# Mutating a nanobody against a SnoaL-like protein

Our target was a SnoaL-like domain-containing protein from Actinomycetes.

Target sequence: MNENNKAVRNKELVLHGFTRFAAGDIDVLRTLLAKDFVEHSPGNPSGREAFIAYIAESPVARARLDLKRVVADDEHVMMHYHMTTDDDPRGIAVVDIWRVVDGEIVEHWDVVQPVPEDSQIPHGMF

Starting nanobody, numbered sequentially rather than by an antibody scheme: QVQLVESGGGLVQAGGSLRLSCAASGFTDDITGTHWYRQAPGKEREWVAAILSLNGDTHYADSVKGRFTISRDNAKNTVYLQMNSLKPEDTAVYYCNVRVLTSSGKYKDYWGQGTQVTVSA

Backbone model:
Amino acid sequence: MNENNKAVRNKELVLHGFTRFAAGDIDVLRTLLAKDFVEHSPGNPSGREAFIAYIAESPVARARLDLKRVVADDEHVMMHYHMTTDDDPRGIAVVDIWRVVDGEIVEHWDVVQPVPEDSQIPHGMF
Amino acid sequence: QVQLVESGGGLVQAGGSLRLSCAASGFTDDITGTHWYRQAPGKEREWVAAILSLNGDTHYADSVKGRFTISRDNAKNTVYLQMNSLKPEDTAVYYCNVRVLTSSGKYKDYWGQGTQVTVSA
Repeated sequence: MNENNKAVRNKELVLHGFTRFAAGDIDVLRTLLAKDFVEHSPGNPSGREAFIAYIAESPVARARLDLKRVVADDEHVMMHYHMTTDDDPRGIAVVDIWRVVDGEIVEHWDVVQPVPEDSQIPHGMF
Repeated sequence: QVQLVESGGGLVQAGGSLRLSCAASGFTDDITGTHWYRQAPGKEREWVAAILSLNGDTHYADSVKGRFTISRDNAKNTVYLQMNSLKPEDTAVYYCNVRVLTSSGKYKDYWGQGTQVTVSA
């Protein structure tokens, strides 16, 4: 098959997962993550089941996630979003980086930055 | 029952236009995106265009960029492929594809039966 859409399929998969997760369906991660999933974010465990168990108890599982932009290539999907909670309404800016192989998410990195007061971001944070 | 029904194919002269439709019905899982593929006689099926359900992002194969436009009418659960400036090389059976992510951790593809597009010189 002459298929020139791997980046598009990767974006499609991860976008769907993000939407389900943001709506409270943490178990979507079990359908997306490879069994031996590798995590690089500090403090997060590797392995699909360990990662899911950890994330289920983390603030991100109950936060409001406002997706700003998504980019993908044939191997990675990057998501840029604003994460807020009732206790932290200013929130944080997050970039998640997911590596996708054959329709499975196999690896993750992230970058986080607290959103400062408006005086420090004259064009907004996003 | 899950169904994808393509329509809008036909015979057209080079330089002409056609609009294909893909109507989806019976899906219980969320559709993640709709893709168009095509297959010419003696050739492998090739990807043409996609529209992603969540954000409406559109993507095109290089061979059709600027000539084809994919769009979605959410009220009708229908995706369109507007094909302009058609060339004989666009002659093919065009297939609609929908993908869903199942609860078992596998994605599942659904295909329509196809609609013939023939572009005469």

Every structure and every effect on binding here was predicted by computer, not measured.

## Glutamine in place of Leu101

We began with glutamine in place of Leu101, in the binder's CDR3, and predicted affinity fell sharply. Leucine had rested against the target's His16, Thr31 and Leu32; with glutamine, no reliable pose emerged. A polar amide probably suited this partly greasy patch poorly, and the starting design remained the running best.

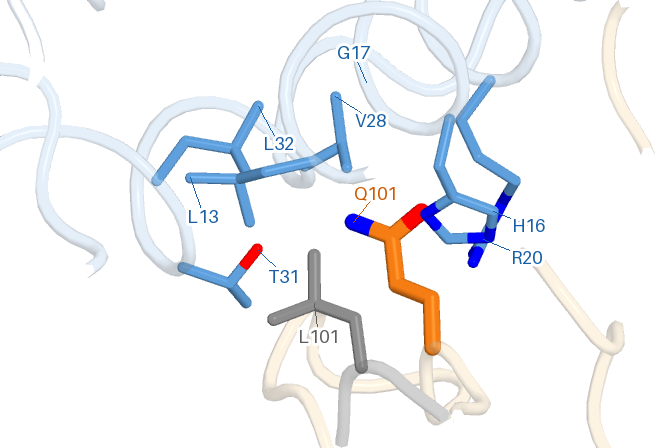
Glutamine (orange) in place of Leu101 (gray), overlaid on the earlier pose, with target residues including His16, Thr31 and Leu32 in blue. The close-ups each come from a single predicted structure, whose polar contacts are dashed; some don't hold up in repeat predictions, and the text doesn't count them.

## Serine in place of Asp57

Serine in place of Asp57, compared with the running best, was predicted to reduce affinity greatly. This CDR2 aspartate had formed a salt bridge with the target's Lys11. Serine, short and uncharged, held no lasting contact, and the binder shifted. The charge pair seemed to be an anchor, so aspartate stayed.

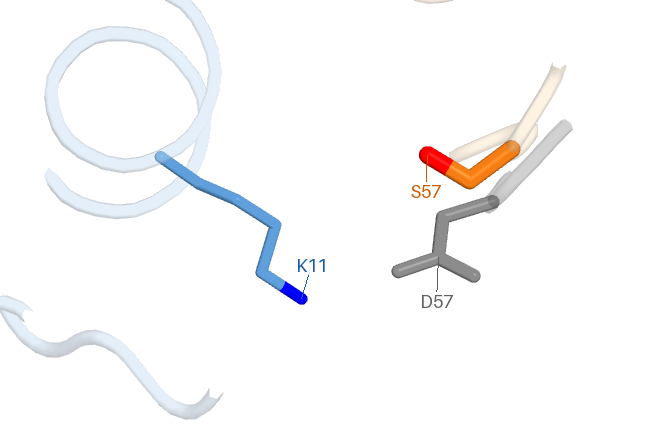
Serine in place of Asp57, with the target's Lys11.

## Phenylalanine in place of Leu101

According to the prediction, phenylalanine in place of Leu101 made the binder better at holding the target. The ring kept leucine's contact with the target's His16 and traded Thr31 and Leu32 for Glu12 and Leu13. A broader nonpolar side chain plausibly covered this helical surface better. This became the running best.

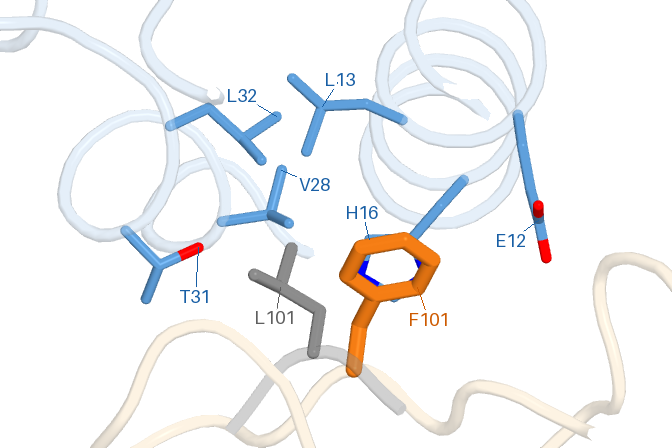
Phenylalanine in place of Leu101, with the target's Glu12, Leu13, His16, Thr31 and Leu32.

## Proline in place of Phe101, phenylalanine in place of Gly105

Predicted binding by the variant with proline in place of Phe101 and phenylalanine in place of Gly105 trailed far behind the running best. Proline lost the old ring's contacts. Binder position 105, which had only grazed the target's Thr31, now met its Met83 and Ile92 in a different pose. Either CDR3 mutation could have been responsible, and neither was kept.

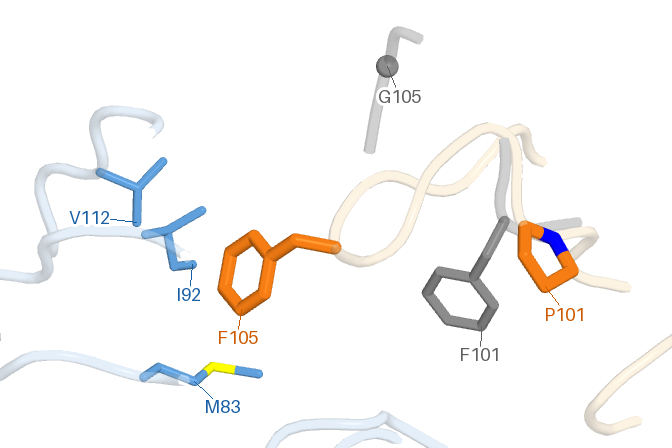
Proline in place of Phe101 and phenylalanine in place of Gly105, with the earlier binder overlaid on the variant's pose and the target's Met83, Ile92 and Val112.

## Aspartate in place of Asn55

With aspartate in place of Asn55, modelled binding improved. The CDR2 asparagine had merely brushed the target's Leu15 and Val70. Aspartate, similar in size but negative, settled against Leu15 and gave Lys11 a second salt bridge, the likely source of the gain. The binder's Leu54 also reached the target's His16, and Phe101 its Val28. We carried this forward as the running best.

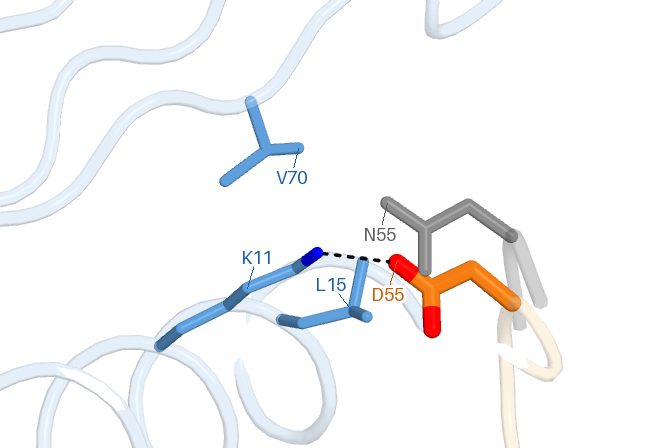
Aspartate in place of Asn55, with the target's Lys11, Leu15 and Val70.

## Alanine in place of Leu54, phenylalanine in place of Arg99

Versus the running best, alanine in place of Leu54 with phenylalanine in place of Arg99 was predicted to bind far worse. In CDR2, alanine kept the target's Leu15 but lost His16 and Thr19. In CDR3, phenylalanine lay against the target's Arg9 as arginine had, without the like charge. Hydrogen bonds to the target's His16 and Thr31 also disappeared. This trial could not apportion the loss, and both mutations were dropped.

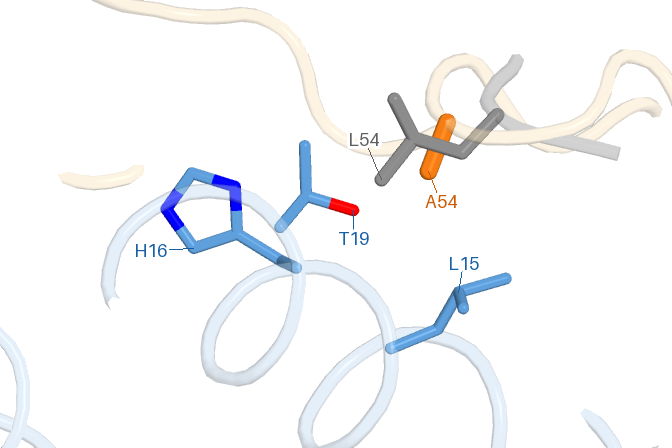
Alanine in place of Leu54, with the target's Leu15, His16 and Thr19.

## Valine in place of Thr32, phenylalanine in place of Arg99

The binder next received valine in place of Thr32 and phenylalanine in place of Arg99, and its predicted affinity fell. In CDR1, valine preserved threonine's packing against the target's Glu12 and His16 but could not hydrogen-bond to Glu12. Phenylalanine touched both Arg9 and Glu12. The binder's Asp109 gained a salt bridge to that arginine, while its Gly33 and His35 each lost a hydrogen bond. We kept neither mutation.

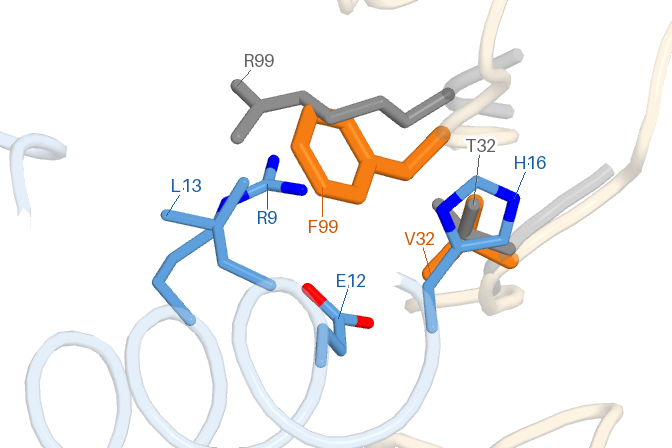
Valine in place of Thr32 and phenylalanine in place of Arg99, with the target's Arg9, Glu12 and His16.

## Serine in place of Tyr107

Serine in place of Tyr107 was predicted to reduce affinity relative to the running best. This CDR3 tyrosine had spanned the target's Leu13, His16, Thr31 and Leu32, and hydrogen-bonded to His16. Serine offered a hydroxyl but apparently lacked the reach, making no persistent contact. Tyrosine stayed.

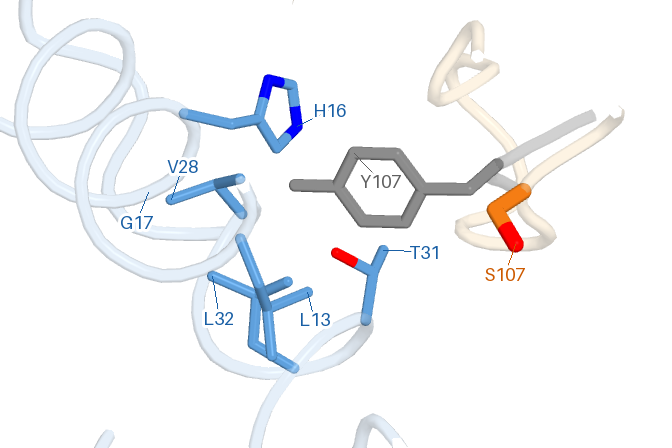
Serine in place of Tyr107, with the target's Leu13, His16, Thr31 and Leu32.

## Phenylalanine in place of His59, glutamine in place of Phe101

The prediction was that phenylalanine in place of His59, with glutamine in place of Phe101, made the binder much worse at holding the target. In CDR2, the new ring added the target's Lys11 to an existing contact with Val8. Glutamine hydrogen-bonded to the target's His16 and Thr31 but gave up Arg20 and Val28, and the binder's Tyr107 lost hold of His16. The first trial cast suspicion on glutamine, without proving it responsible here. Both were discarded.

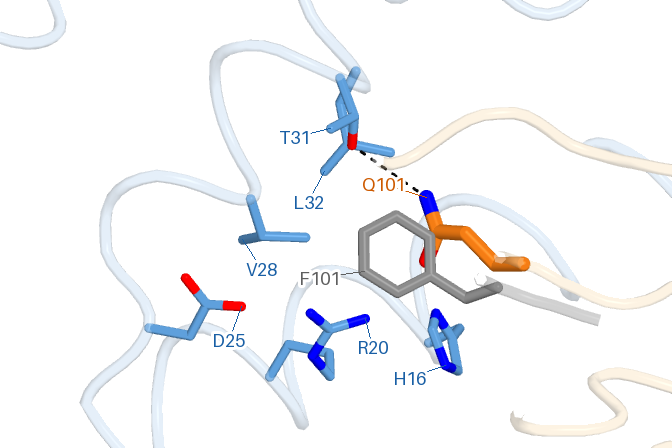
Glutamine in place of Phe101, with the target's His16, Arg20, Val28 and Thr31.

## Glycine in place of Arg99

Computed binding by the variant with glycine in place of Arg99 lagged far behind the running best. Arginine had lain along the target's Arg9, whereas glycine only skimmed Glu12, and several contacts elsewhere vanished. Arginine's packing, or its support of the loop, presumably outweighed the repulsion, so it stayed.

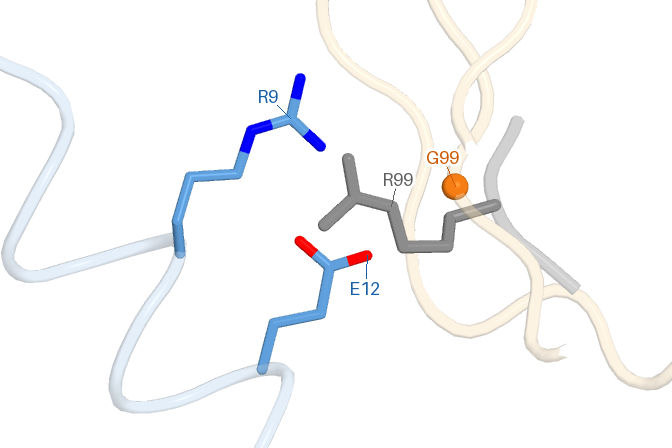
Glycine in place of Arg99, with the target's Arg9 and Glu12.

## Valine in place of Thr32, alanine in place of Leu54

With valine in place of Thr32 and alanine in place of Leu54, predicted binding improved. As before, valine gave up the hydrogen bond to the target's Glu12, and alanine touched only Leu15. This time, though, the binder's Arg99 formed a salt bridge with Glu12, and its His59 packed against and hydrogen-bonded to the target's Lys11. Those gains may have outweighed hydrogen bonds lost by the binder's Asp30 and Gly33.

The pair became the running best, though neither mutation could be credited alone. Each had fared badly alongside phenylalanine in place of Arg99, suggesting that removing the arginine had been the problem.

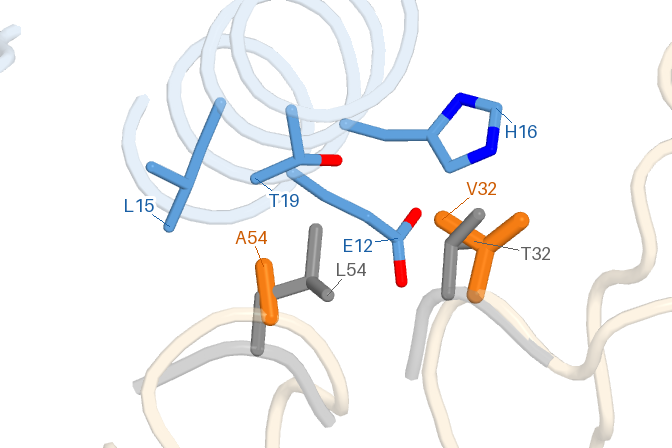
Valine in place of Thr32 and alanine in place of Leu54, with the target's Glu12, Leu15, His16 and Thr19.

## Arginine in place of Leu52

Versus the running best, arginine in place of Leu52 was expected to bind far worse. The CDR2 leucine had nestled against the target's Lys11 and Glu12, and the variant found no dependable pose. A long, positive side chain may have crowded the site or repelled the lysine. We retained leucine.

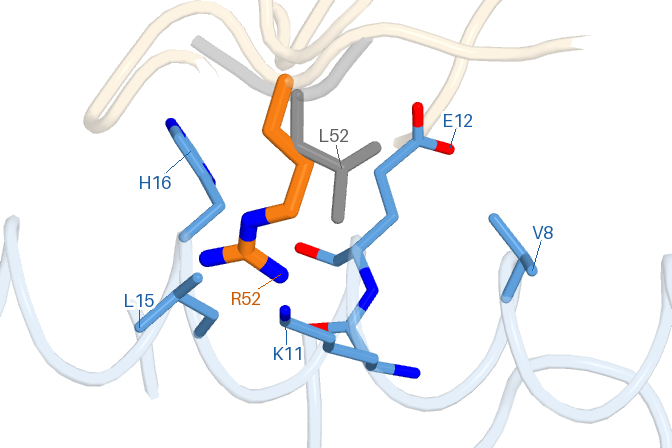
Arginine in place of Leu52, overlaid on the earlier pose, with the target's Lys11 and Glu12.

## Leucine in place of Val32

When the binder took leucine in place of Val32, its modelled affinity dropped. Leucine touched the same target residues, Glu12 and His16, and the binder's Gly33 regained its backbone hydrogen bond. But His59 lost the target's Lys11, and Arg99 its salt bridge. The extra bulk probably disturbed the fit, so valine stayed.

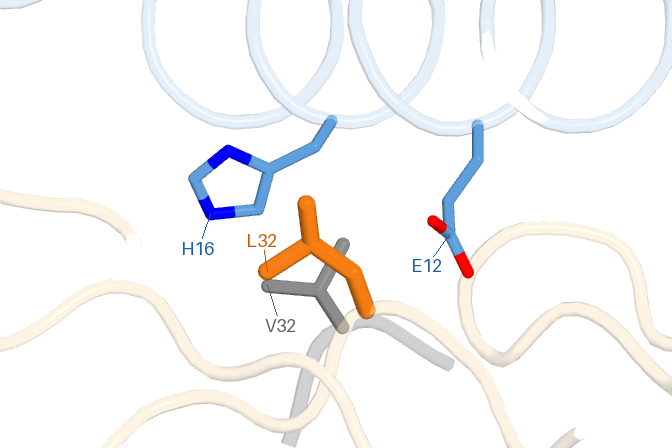
Leucine in place of Val32, with the target's Glu12 and His16.

## Leucine in place of Asp109

Leucine in place of Asp109, compared with the running best, was predicted to weaken affinity severely. This CDR3 aspartate had scarcely reached the target's Arg9, and leucine made no stable contact. Yet the pose shifted, the binder's His35 lost Arg9, and its Tyr37 lost a hydrogen bond to the target's Asn5. Aspartate perhaps organized this polar region indirectly, and it was kept.

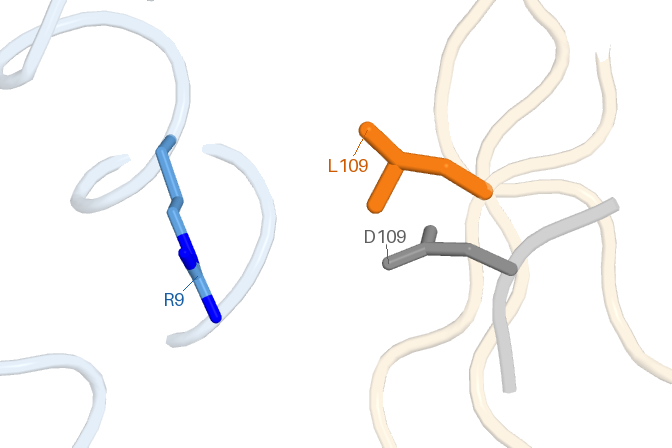
Leucine in place of Asp109, with the target's Arg9.

## Glutamate in place of Asp109

According to the prediction, glutamate in place of Asp109 left the binder far worse at holding the target. It had the same charge and the same marginal contact with the target's Arg9, so its own contacts did not explain the result. The binder's His35 and Asn97 both lost hydrogen bonds to that arginine, hinting that side-chain length mattered too. Aspartate again stayed.

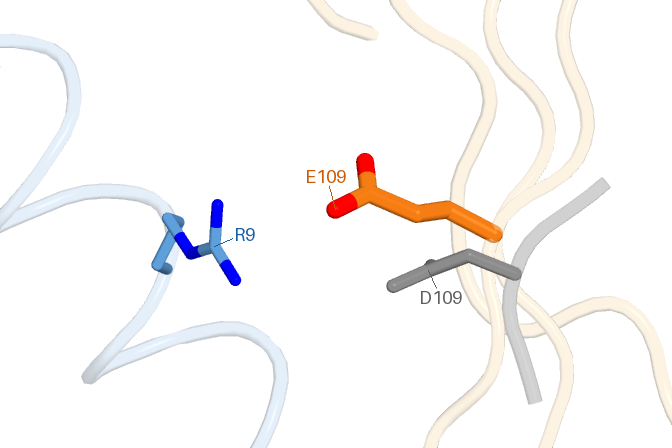
Glutamate in place of Asp109, with the target's Arg9.

## Threonine in place of Tyr107

Predicted binding by the variant with threonine in place of Tyr107 fell well short of the running best. Of tyrosine's four target partners, threonine kept only a faint touch on Leu13. The binder's Phe101 rearranged its contacts, and its Arg99 lost the salt bridge. Like serine, threonine seemed too small to replace the ring, and it was dropped.

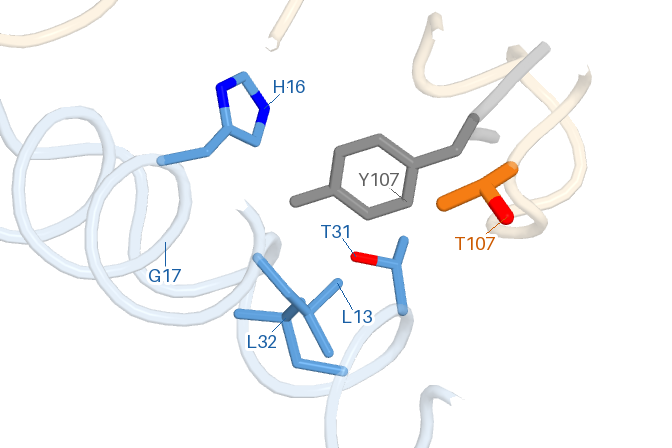
Threonine in place of Tyr107, with the target's Leu13, His16, Thr31 and Leu32.

## What the target wanted from a binder

The best design overall carried valine in place of Thr32, alanine in place of Leu54, aspartate in place of Asn55 and phenylalanine in place of Leu101. It was predicted to bind far better than the start, with a confidently modelled interface.

Final sequence: QVQLVESGGGLVQAGGSLRLSCAASGFTDDIVGTHWYRQAPGKEREWVAAILSADGDTHYADSVKGRFTISRDNAKNTVYLQMNSLKPEDTAVYYCNVRVFTSSGKYKDYWGQGTQVTVSA

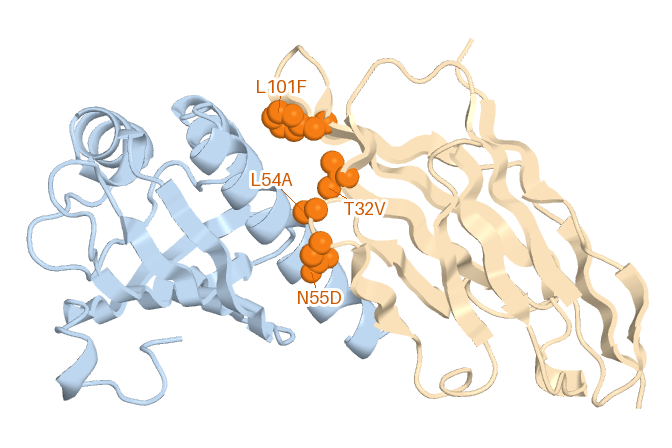
The final complex, with the target pale blue, the binder pale orange and side chains that differ from the start as orange spheres.

The predictions favored aromatic rings at binder positions 101 and 107, covering the target's helical patch around Leu13, His16, Val28, Thr31 and Leu32. They favored aspartates at binder positions 55 and 57 to pair with the target's Lys11, with leucine at 52 and, as a pair, compact valine at 32 and alanine at 54.

Around the target's Arg9 and Glu12, they favored keeping the binder's Arg99 and Asp109, alongside hydrogen bonds from its His35, Tyr37 and Asn97, three positions that were never varied.

They disfavored glutamine at binder position 101, small polar residues at 107, arginine at 52 and extra bulk at 32. They also warned against judging a residue by one contact: Arg99 sat beside a like charge and Asp109 hardly met the target, yet every variant that replaced either was predicted to bind worse.